Designing a Minibinder Against the Glycine Cleavage System H Protein

Target, glycine cleavage system H protein from Chloroflexota: MSQNEIRYSKEHEWVKSTEEGLVLIGVTKFAQEQMGDVVYVEIDDVGTSCDQFAKVGEIESVKAVSDLYTPIGGEIVEINQELINNPELVNNDPLNEGWMLKIKVLDIQEINNLMTEEEYNKYIQQL
Starting binder, 91 residues: ENLENLTDEELEELMEEFAEDFARELLENGFSEETAEFYYRRVRKLLRRFVKRHRGKLSEEDFVRLFEKHLRTFKRSLRDLIEEHREALRQ

This is the structural model for those sequences.
């Protein structure tokens, strides 16, 4: 899998490689548009092991509470600390500065359960 | 706006009044009492969470700046809720 390839879940999370065995995770532009202005983000602690599609956190706006599901399984190794003071980064820059957690991947083959960008764009157009 | 040097009691009163004003504006724009009460409680909860997370961990200047930003986000959300409600009534 290319380091620059982004994969997507049906729950509107993305995953992207950063270094060998490490991935970043966040929500898509479509997802943040649906949630509204984010005011609070909570992610499970560093060191937590999670299965693919498990809940790993919550995103809150004034109008909604949304669960965050990991698109890939592994161990949480980093949480974006900028979201403590600047949760609006999820809205303003969801694919870059708005990243939410970093996972050490256990089984890279789980990527095959996720959508490519083309598949994801088609998926959200049908909603 | 004049949030500098607030005591804990004054900050609590400001958050309570903000949440009450949020709910009052919803009522004035046709939301049910149940929905307004839901948002009153939710806004108050979120403001208290912000204070718990940040007060005492930042300089007073940084806390005030972030708290004011936080309040502006809530006001934007209020406007969006009202606009969405108005759009729904047109249909």
């Amino acid at each position: 899998m290319s380091q620059n390839e982004i994969r997507y879940s049906k729950e509107h999370e993305w995953v992207k490689s950063t270094e060998e065995g490490l991935v970043l995770i966040g929500v898509t532009k479509f997802a943040q548009e649906q949630m509204g202005d984010v005011v609070y983000v909570e992610i499970d602690d560093v060191g937590t092991s999670c299965d693919q599609f498990a809940k790993v956190g919550e995103i809150e706006s004034v109008k909604a509470v949304s669960d965050l599901y990991t698109p890939i399984g592994g161990e949480i190794v980093e949480i974006n600390q900028e979201l403590i003071n600047n949760p609006e980064l999820v809205n303003n820059d969801p694919l870059n500065e708005g990243w939410m957690l970093k996972i050490k991947v256990l089984d890279i083959q789980e990527i095959n359960n996720l959508m490519t960008e083309e598949e994801y764009n088609k998926y959200i157009q049908q909603l | 706006e004049n949030l500098e040097n607030l005591t804990d009691e004054e900050l609590e009163e400001l958050m309570e009044e903000f949440a009450e004003d949020f709910a009052r504006e919803l009522l004035e724009n046709g939301f049910s009492e149940e929905t307004a009460e839901f948002y009153y409680r939710r806004v108050r909860k979120l403001l208290r969470r912000f204070v718990k997370r940040h007060r005492g961990k930042l300089s007073e200047e940084d806390f005030v700046r972030l708290f004011e930003k936080h309040l502006r986000t809530f006001k934007r959300s209020l406007r969006d809720l009202i606009e969405e409600h108005r759009e729904a009534l047109r249909q």

The H protein carries a lipoyl arm that shuttles intermediates between the enzymes of glycine breakdown. The binder's helices 2 and 3 cover a mixed patch of the target. Its nonpolar part is Val39, Tyr40, Val62 and Ile84; around these lie the acidic Asp37, Glu60 and Glu88, the basic Lys63, and the polar Asn85 and Asn86. In the starting design, Arg42 on helix 2 pairs with Glu60 and hydrogen-bonds to the backbone of Ser61, Val62 and Ala64, while Lys69 and Arg76 on helix 3 pair with Glu88 and Asp37.

Every structure and every outcome below comes from computation; nothing was measured in a laboratory. Each variant is compared with the incumbent, the design that leads at that point.

1. What happens when helix 2 takes tyrosine 39 to histidine and helix 3 takes serine 77 to lysine? Result: the variant is predicted to bind much more weakly, and the incumbent stays. Tyr39 and Ser77 both rest against the target's Val62. The model finds no reliable placement for the variant, so its new contacts cannot be read. A charged lysine beside a nonpolar valine may be part of the problem, but the two substitutions are not separated.

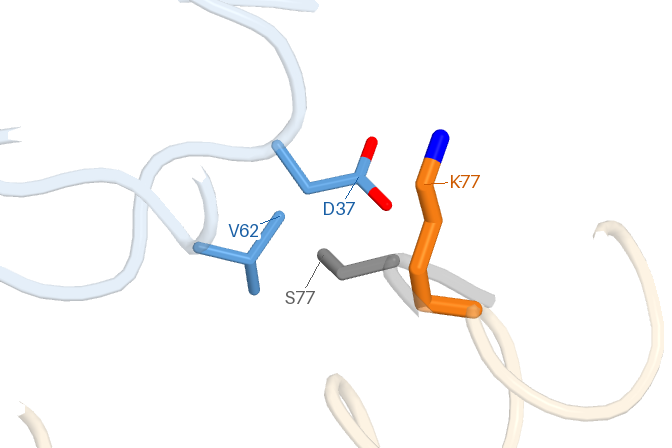
Serine 77 to lysine, with the old side chain in gray, the new one in orange and the target's Asp37 and Val62 in blue. In every panel, a dashed line is a polar contact in that particular model; a bond that most other predictions lack is treated as absent in the text.

2. Can helix 2 go more nonpolar, with arginine 42 to methionine and leucine 46 to phenylalanine? Result: this variant is predicted to bind far more weakly and is set aside. Arg42 holds Glu60 and three backbone positions; Leu46 packs on Val39. Methionine has no charge to offer Glu60, a likely cost, though the docking is too uncertain to show what either new residue does.

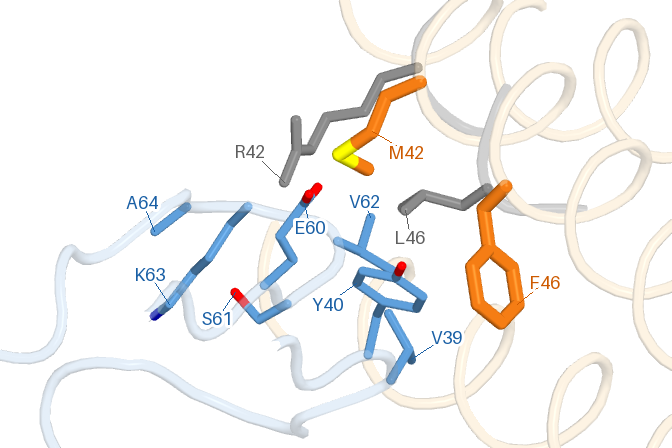
Arginine 42 to methionine and leucine 46 to phenylalanine, laid onto the earlier design's pose, near the target's Val39, Glu60 and Val62.

3. How does a milder set fare: arginine 42 to lysine, arginine 49 to asparagine, and leucine 66 to methionine on helix 3? Result: it is predicted to bind more weakly, by a plain margin, so nothing carries forward. Lys42 keeps the backbone bonds to Ser61 and Val62 but loses Glu60 and Ala64. Asn49 gives up both Tyr40 and Glu60, while Met66 still packs on Asn85. Nearby, Arg53 and His54 also lose hydrogen bonds to the target's backbone. The shorter, uncharged asparagine probably cannot replace arginine's reach and charge.

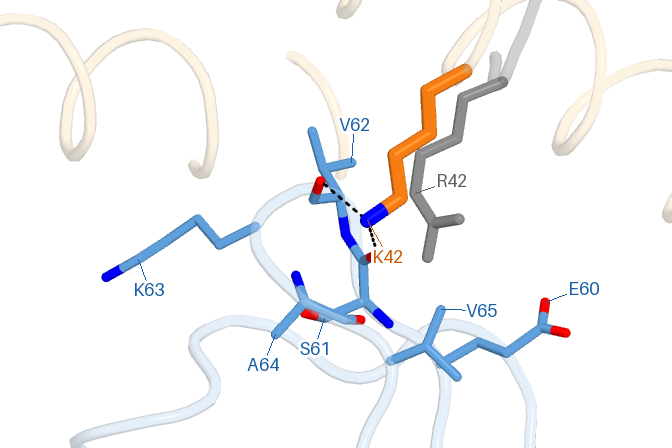
Arginine 42 to lysine, near the target's Glu60, Ser61, Val62 and Ala64.

4. What if three basic residues change together: arginine 42 to leucine, lysine 69 to aspartate and arginine 76 to methionine? Result: much weaker binding is predicted, and the incumbent holds. These side chains pair with Glu60, Glu88 and Asp37 respectively. No trustworthy pose emerges for the variant. Removing positive charge opposite three acidic residues, and placing a negative one near Glu88, plausibly explains the drop, without showing which change matters most.

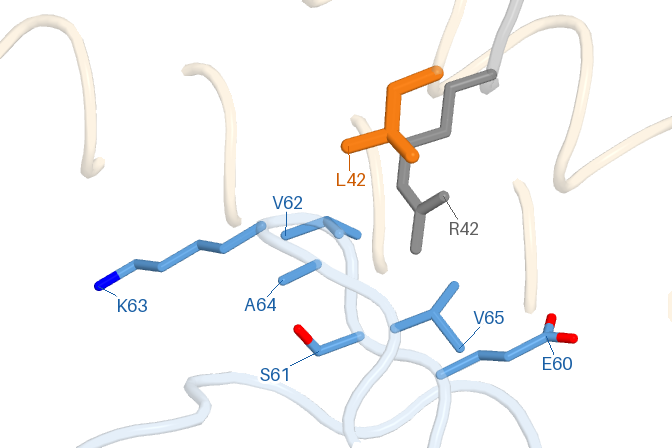
Arginine 42 to leucine, near the target's Glu60, Ser61, Val62 and Ala64.

5. Does more polarity suit the site, with tyrosine 39 to glutamine, phenylalanine 74 to tyrosine and arginine 76 to glutamine? Result: the prediction is for far weaker binding; the incumbent is unchanged. Tyr39 and Phe74 pack on Val62, Phe74 also touches Val39, and Arg76 pairs with Asp37. Glutamine has no charge for that pairing, which may contribute. The variant's own contacts remain unresolved.

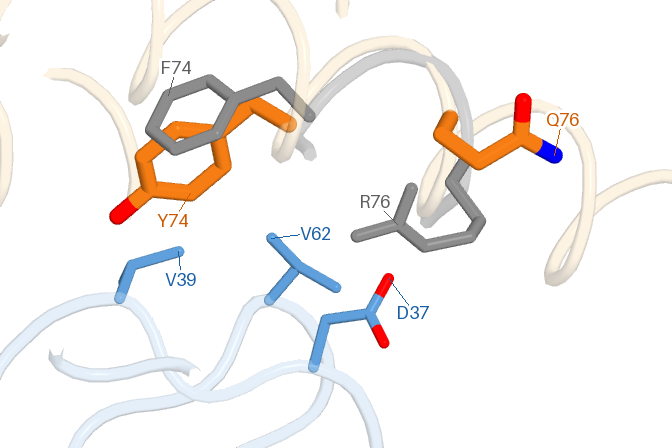
Phenylalanine 74 to tyrosine and arginine 76 to glutamine, near the target's Asp37, Val39 and Val62.

6. Can an aromatic residue serve at the edge of helix 3, with lysine 69 to tyrosine, alongside leucine 46 to isoleucine? Result: the variant is predicted to bind much more weakly and is dropped. Ile46 still packs on Val39. Tyr69 still touches Glu88 and gains a hydrogen bond to the backbone of Val38, but the salt bridge to Glu88 and the bonds to Asn85 and Asn86 are gone. Packing by Tyr39, Thr73 and Phe74 on the two valines thins as well. Losing lysine's positive charge beside Glu88 is a likely factor.

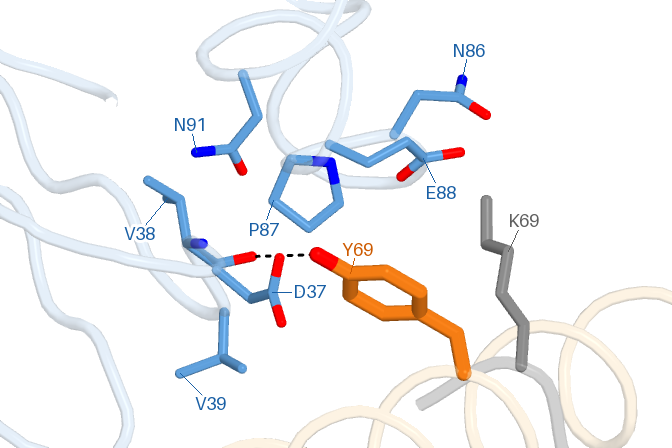
Lysine 69 to tyrosine, near the target's Asp37, Val38, Asn86 and Glu88.

7. What do smaller side chains do on helix 2, with arginine 42 to threonine and arginine 49 to valine, plus leucine 66 to tyrosine? Result: once more, much weaker binding is predicted, and the incumbent remains. Both arginines pair with Glu60, and Leu66 packs on Asn85. The replacements leave neither position 42 nor 49 with a charge for Glu60, a probable loss, but the model is unsure where this variant sits.

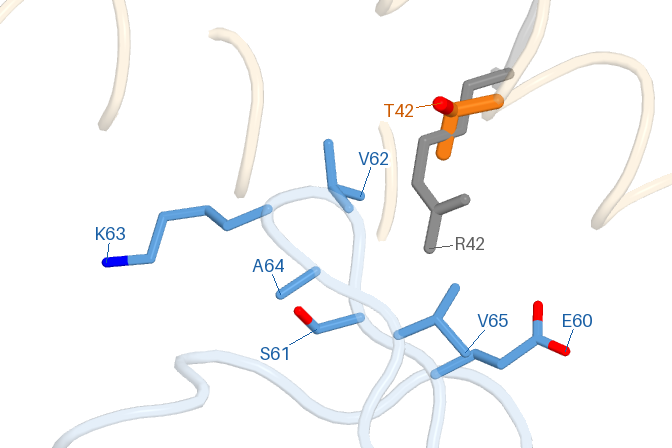
Arginine 42 to threonine, near the target's Glu60, Ser61, Val62 and Ala64.

8. How does the valine-facing part of helix 2 respond to tyrosine 39 to aspartate and leucine 46 to tyrosine? Result: it is predicted to bind far more weakly, leaving the incumbent in place. Tyr39 lies on Val62 and Leu46 on Val39. A negative charge is a poor match for a nonpolar valine, which may explain some of the fall. No dependable contacts are available for either new residue.

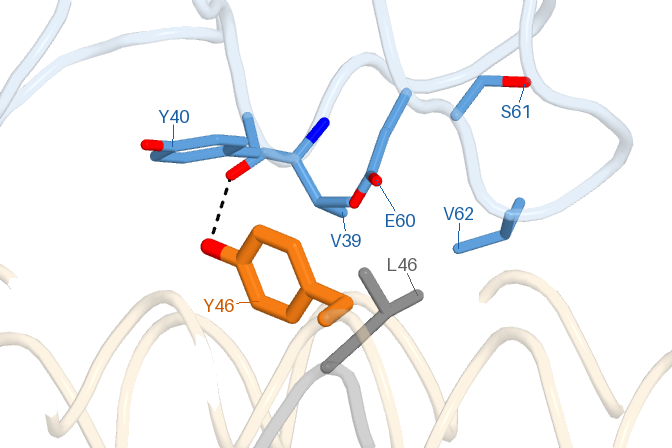
Leucine 46 to tyrosine, near the target's Val39, Tyr40, Glu60 and Val62.

9. Can helix 2 give up two positive charges, with arginine 49 to leucine and arginine 53 to glutamine? Result: this variant is predicted to bind more tightly and becomes the incumbent, carrying both substitutions forward. Leu49 keeps the packing on Tyr40 but not the salt bridge to Glu60, which Lys45 now makes. Gln53 still packs on Tyr40 and Ile84, without its former bond to the backbone of Val41. Leu46 also reaches Val62. Perhaps leucine suits Tyr40 once Lys45 covers Glu60; the pair was not tested apart.

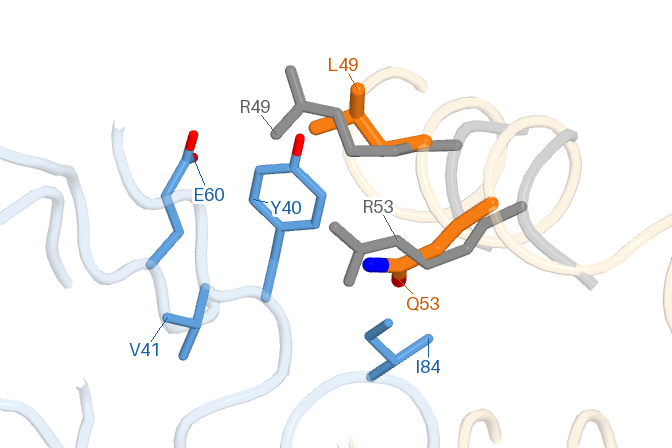
Arginine 49 to leucine and arginine 53 to glutamine, near the target's Tyr40, Val41, Glu60 and Ile84.

10. What follows from leucine 58 to arginine in the loop, with aspartate 62 to leucine and phenylalanine 74 to methionine on helix 3? Result: tighter binding is predicted again, so all three join the incumbent. Leu58 had only a marginal touch on Asn85; Arg58 hydrogen-bonds to it. Leu62 grazes Asn85, where Asp62 had no steady contact. Met74 keeps Val62 but drops Val39. His54 trades its hydrogen bond with Asn85 for packing, and Lys69 packs on Glu88. Arginine's polar reach toward asparagine is a plausible gain, but the credit cannot be divided.

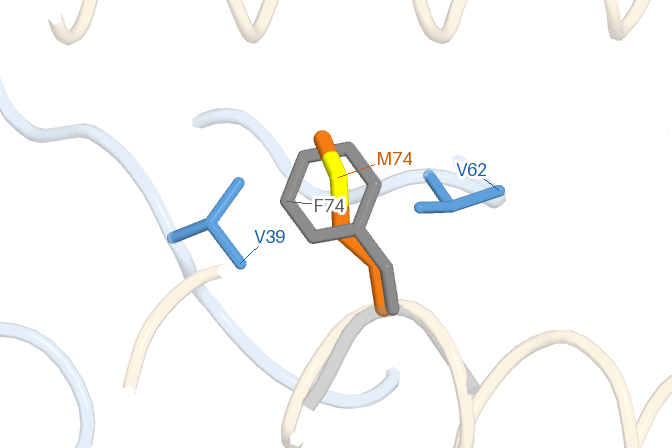
Phenylalanine 74 to methionine, near the target's Val39 and Val62.

11. How does the new incumbent take tyrosine 39 to glutamine, methionine 74 to proline and arginine 76 to glutamine? Result: the variant is predicted to bind much more weakly and is rejected. Tyr39 and Met74 both pack on Val62, and Arg76 pairs with Asp37. Proline tends to break helices, and position 74 lies within helix 3, so the scaffold itself may suffer. The interface is not placed with confidence.

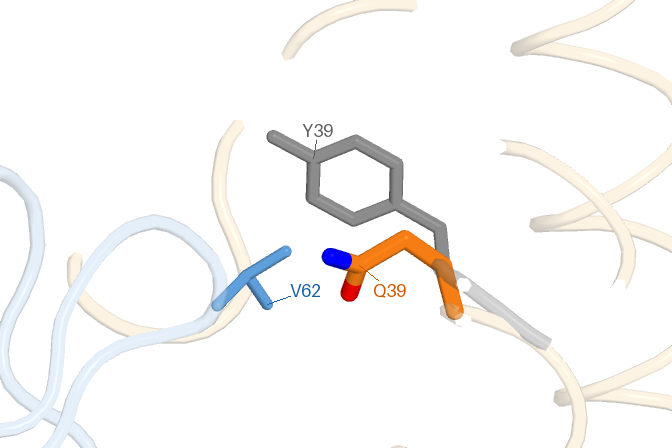
Tyrosine 39 to glutamine, laid onto the earlier design's pose, near the target's Val62.

12. Does extra nonpolar bulk help on helix 2, with valine 43 to leucine beside arginine 42 to lysine? Result: far weaker binding is predicted, and the incumbent stays. Leu43 does reach Val62, which Val43 did not steadily touch, but Phe22 on helix 1 loses its packing there. Lys42 bonds to the backbone of Ser61 and Val62 and packs on Val62, without arginine's links to Glu60 and Ala64. The new leucine may simply displace Phe22.

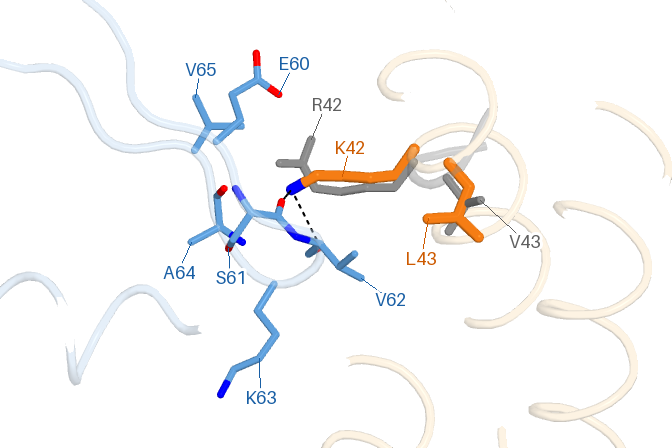
Arginine 42 to lysine and valine 43 to leucine, near the target's Glu60, Ser61, Val62 and Ala64.

13. What if arginine 42 to lysine comes with glutamate 61 to arginine, on helix 3? Result: the variant is predicted to bind more weakly, a plain step down, and is not adopted. Position 61 has no steady target contact before or after. Lys42 again holds Ser61 and Val62 but misses Glu60 and Ala64. Those lost links are the likeliest cause, although a less direct effect of Arg61 cannot be excluded.

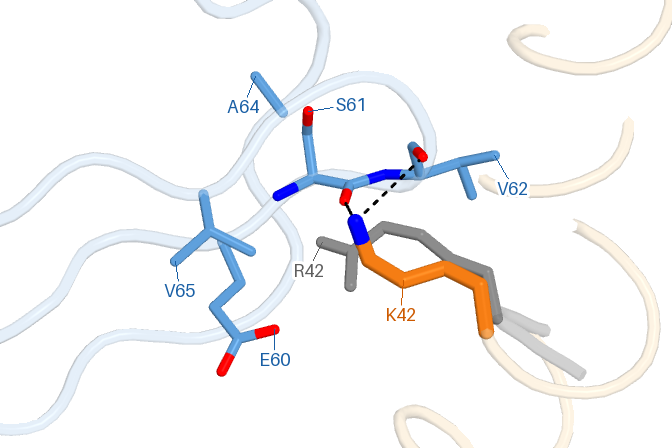
Arginine 42 to lysine, near the target's Glu60, Ser61, Val62 and Ala64.

14. Does one more methylene matter on helix 3, in aspartate 80 to glutamate, with arginine 65 to glutamine? Result: predicted binding is about the same, so the incumbent is retained. Position 65 lacks a steady contact either way. Asp80 sits uneasily near the like-charged Asp37; Glu80 does too, but also pairs with Lys63. The added attraction may be offset by the repulsion that remains.

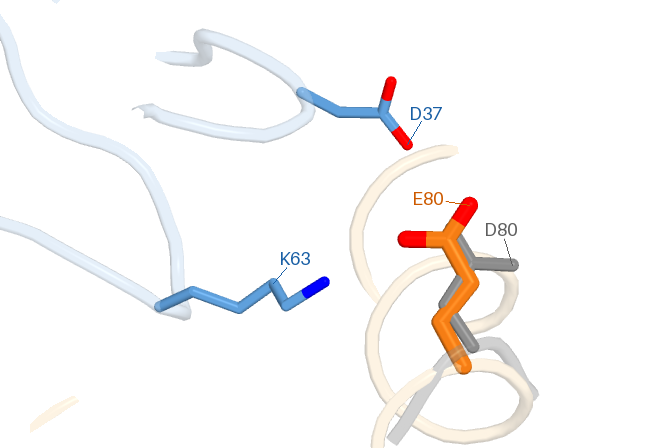
Aspartate 80 to glutamate, near the target's Asp37 and Lys63.

15. Can leucine replace the histidine facing Val39, in histidine 70 to leucine, together with arginine 42 to lysine? Result: plainly weaker binding is predicted, and neither substitution is kept. Leu70 packs on Val39 just as His70 does, so the contacts show no loss there. Lys42 once more lacks the links to Glu60 and Ala64, which may account for the result.

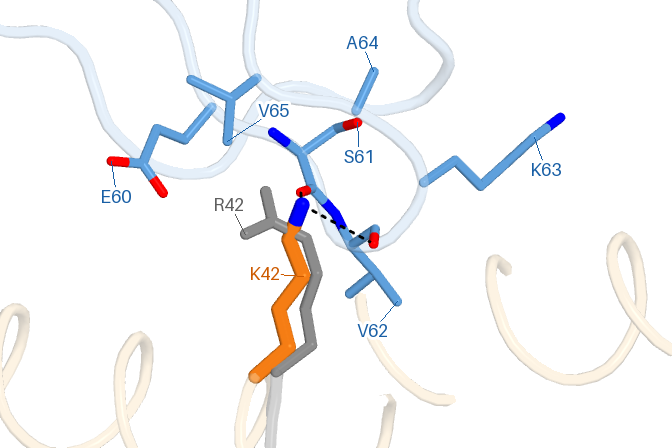
Arginine 42 to lysine, near the target's Glu60, Ser61, Val62 and Ala64.

16. How do three changes across both helices behave: arginine 42 to lysine, glutamine 53 to valine and threonine 73 to glutamate? Result: the variant is predicted to bind much more weakly, and the incumbent stands. Gln53 packs on Tyr40 and Ile84; Thr73 packs on Asp37 and Val39. Glutamate would bring negative charge toward Asp37, a likely source of repulsion. No firm pose shows how the new side chains settle.

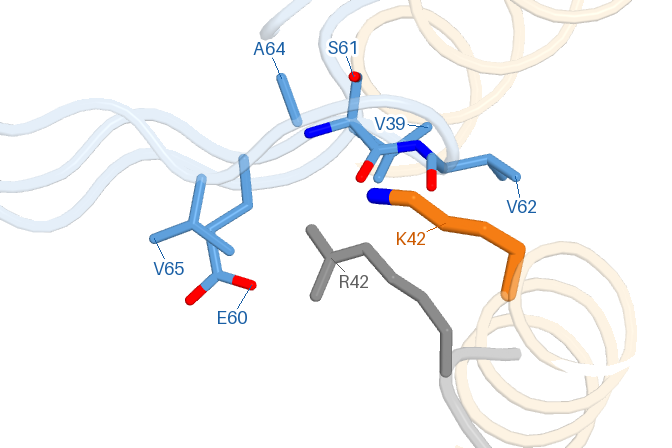
Arginine 42 to lysine, laid onto the earlier design's pose, near the target's Val39, Glu60, Ser61 and Val62.

The final design is the incumbent from the tenth variant, with leucine 49, glutamine 53, arginine 58, leucine 62 and methionine 74. It is predicted to bind more tightly than the starting design.

Final binder: ENLENLTDEELEELMEEFAEDFARELLENGFSEETAEFYYRRVRKLLRLFVKQHRGKRSEELFVRLFEKHLRTMKRSLRDLIEEHREALRQ

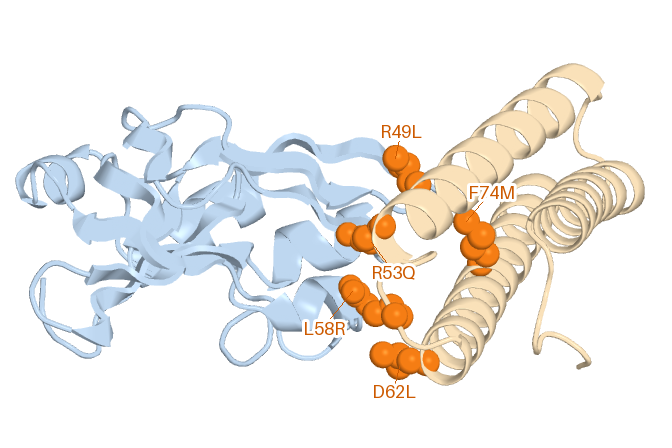
The whole final complex, with the target in pale blue, the binder in pale orange and the side chains that differ from the start as orange spheres.

What this target wants from a binder

The predictions favor a binder that matches the patch's nonpolar centre and its charged rim. At position 42, they favor arginine, which reaches Glu60 and the backbone of Ser61, Val62 and Ala64. Every variant without it fares worse, lysine included, though always alongside other substitutions. Positive charge also looks suited to positions 69 and 76, opposite Glu88 and Asp37, and Lys45 can serve Glu60 too.

Against Val39 and Val62, tyrosine 39 and leucine 46 remain the favored choices; their replacements all lose, but never alone. Methionine at 74 and leucine at 49 appear in improved designs, as do glutamine 53 and arginine 58, which face Tyr40 with Ile84, and Asn85. None of these has been isolated.

The predictions advise against stripping positive charge from positions 42, 69 and 76, adding negative charge near Asp37 or Glu88, and putting proline within helix 3. They also caution that a new contact is not always a gain: leucine 43 reaches Val62 in a variant that still loses.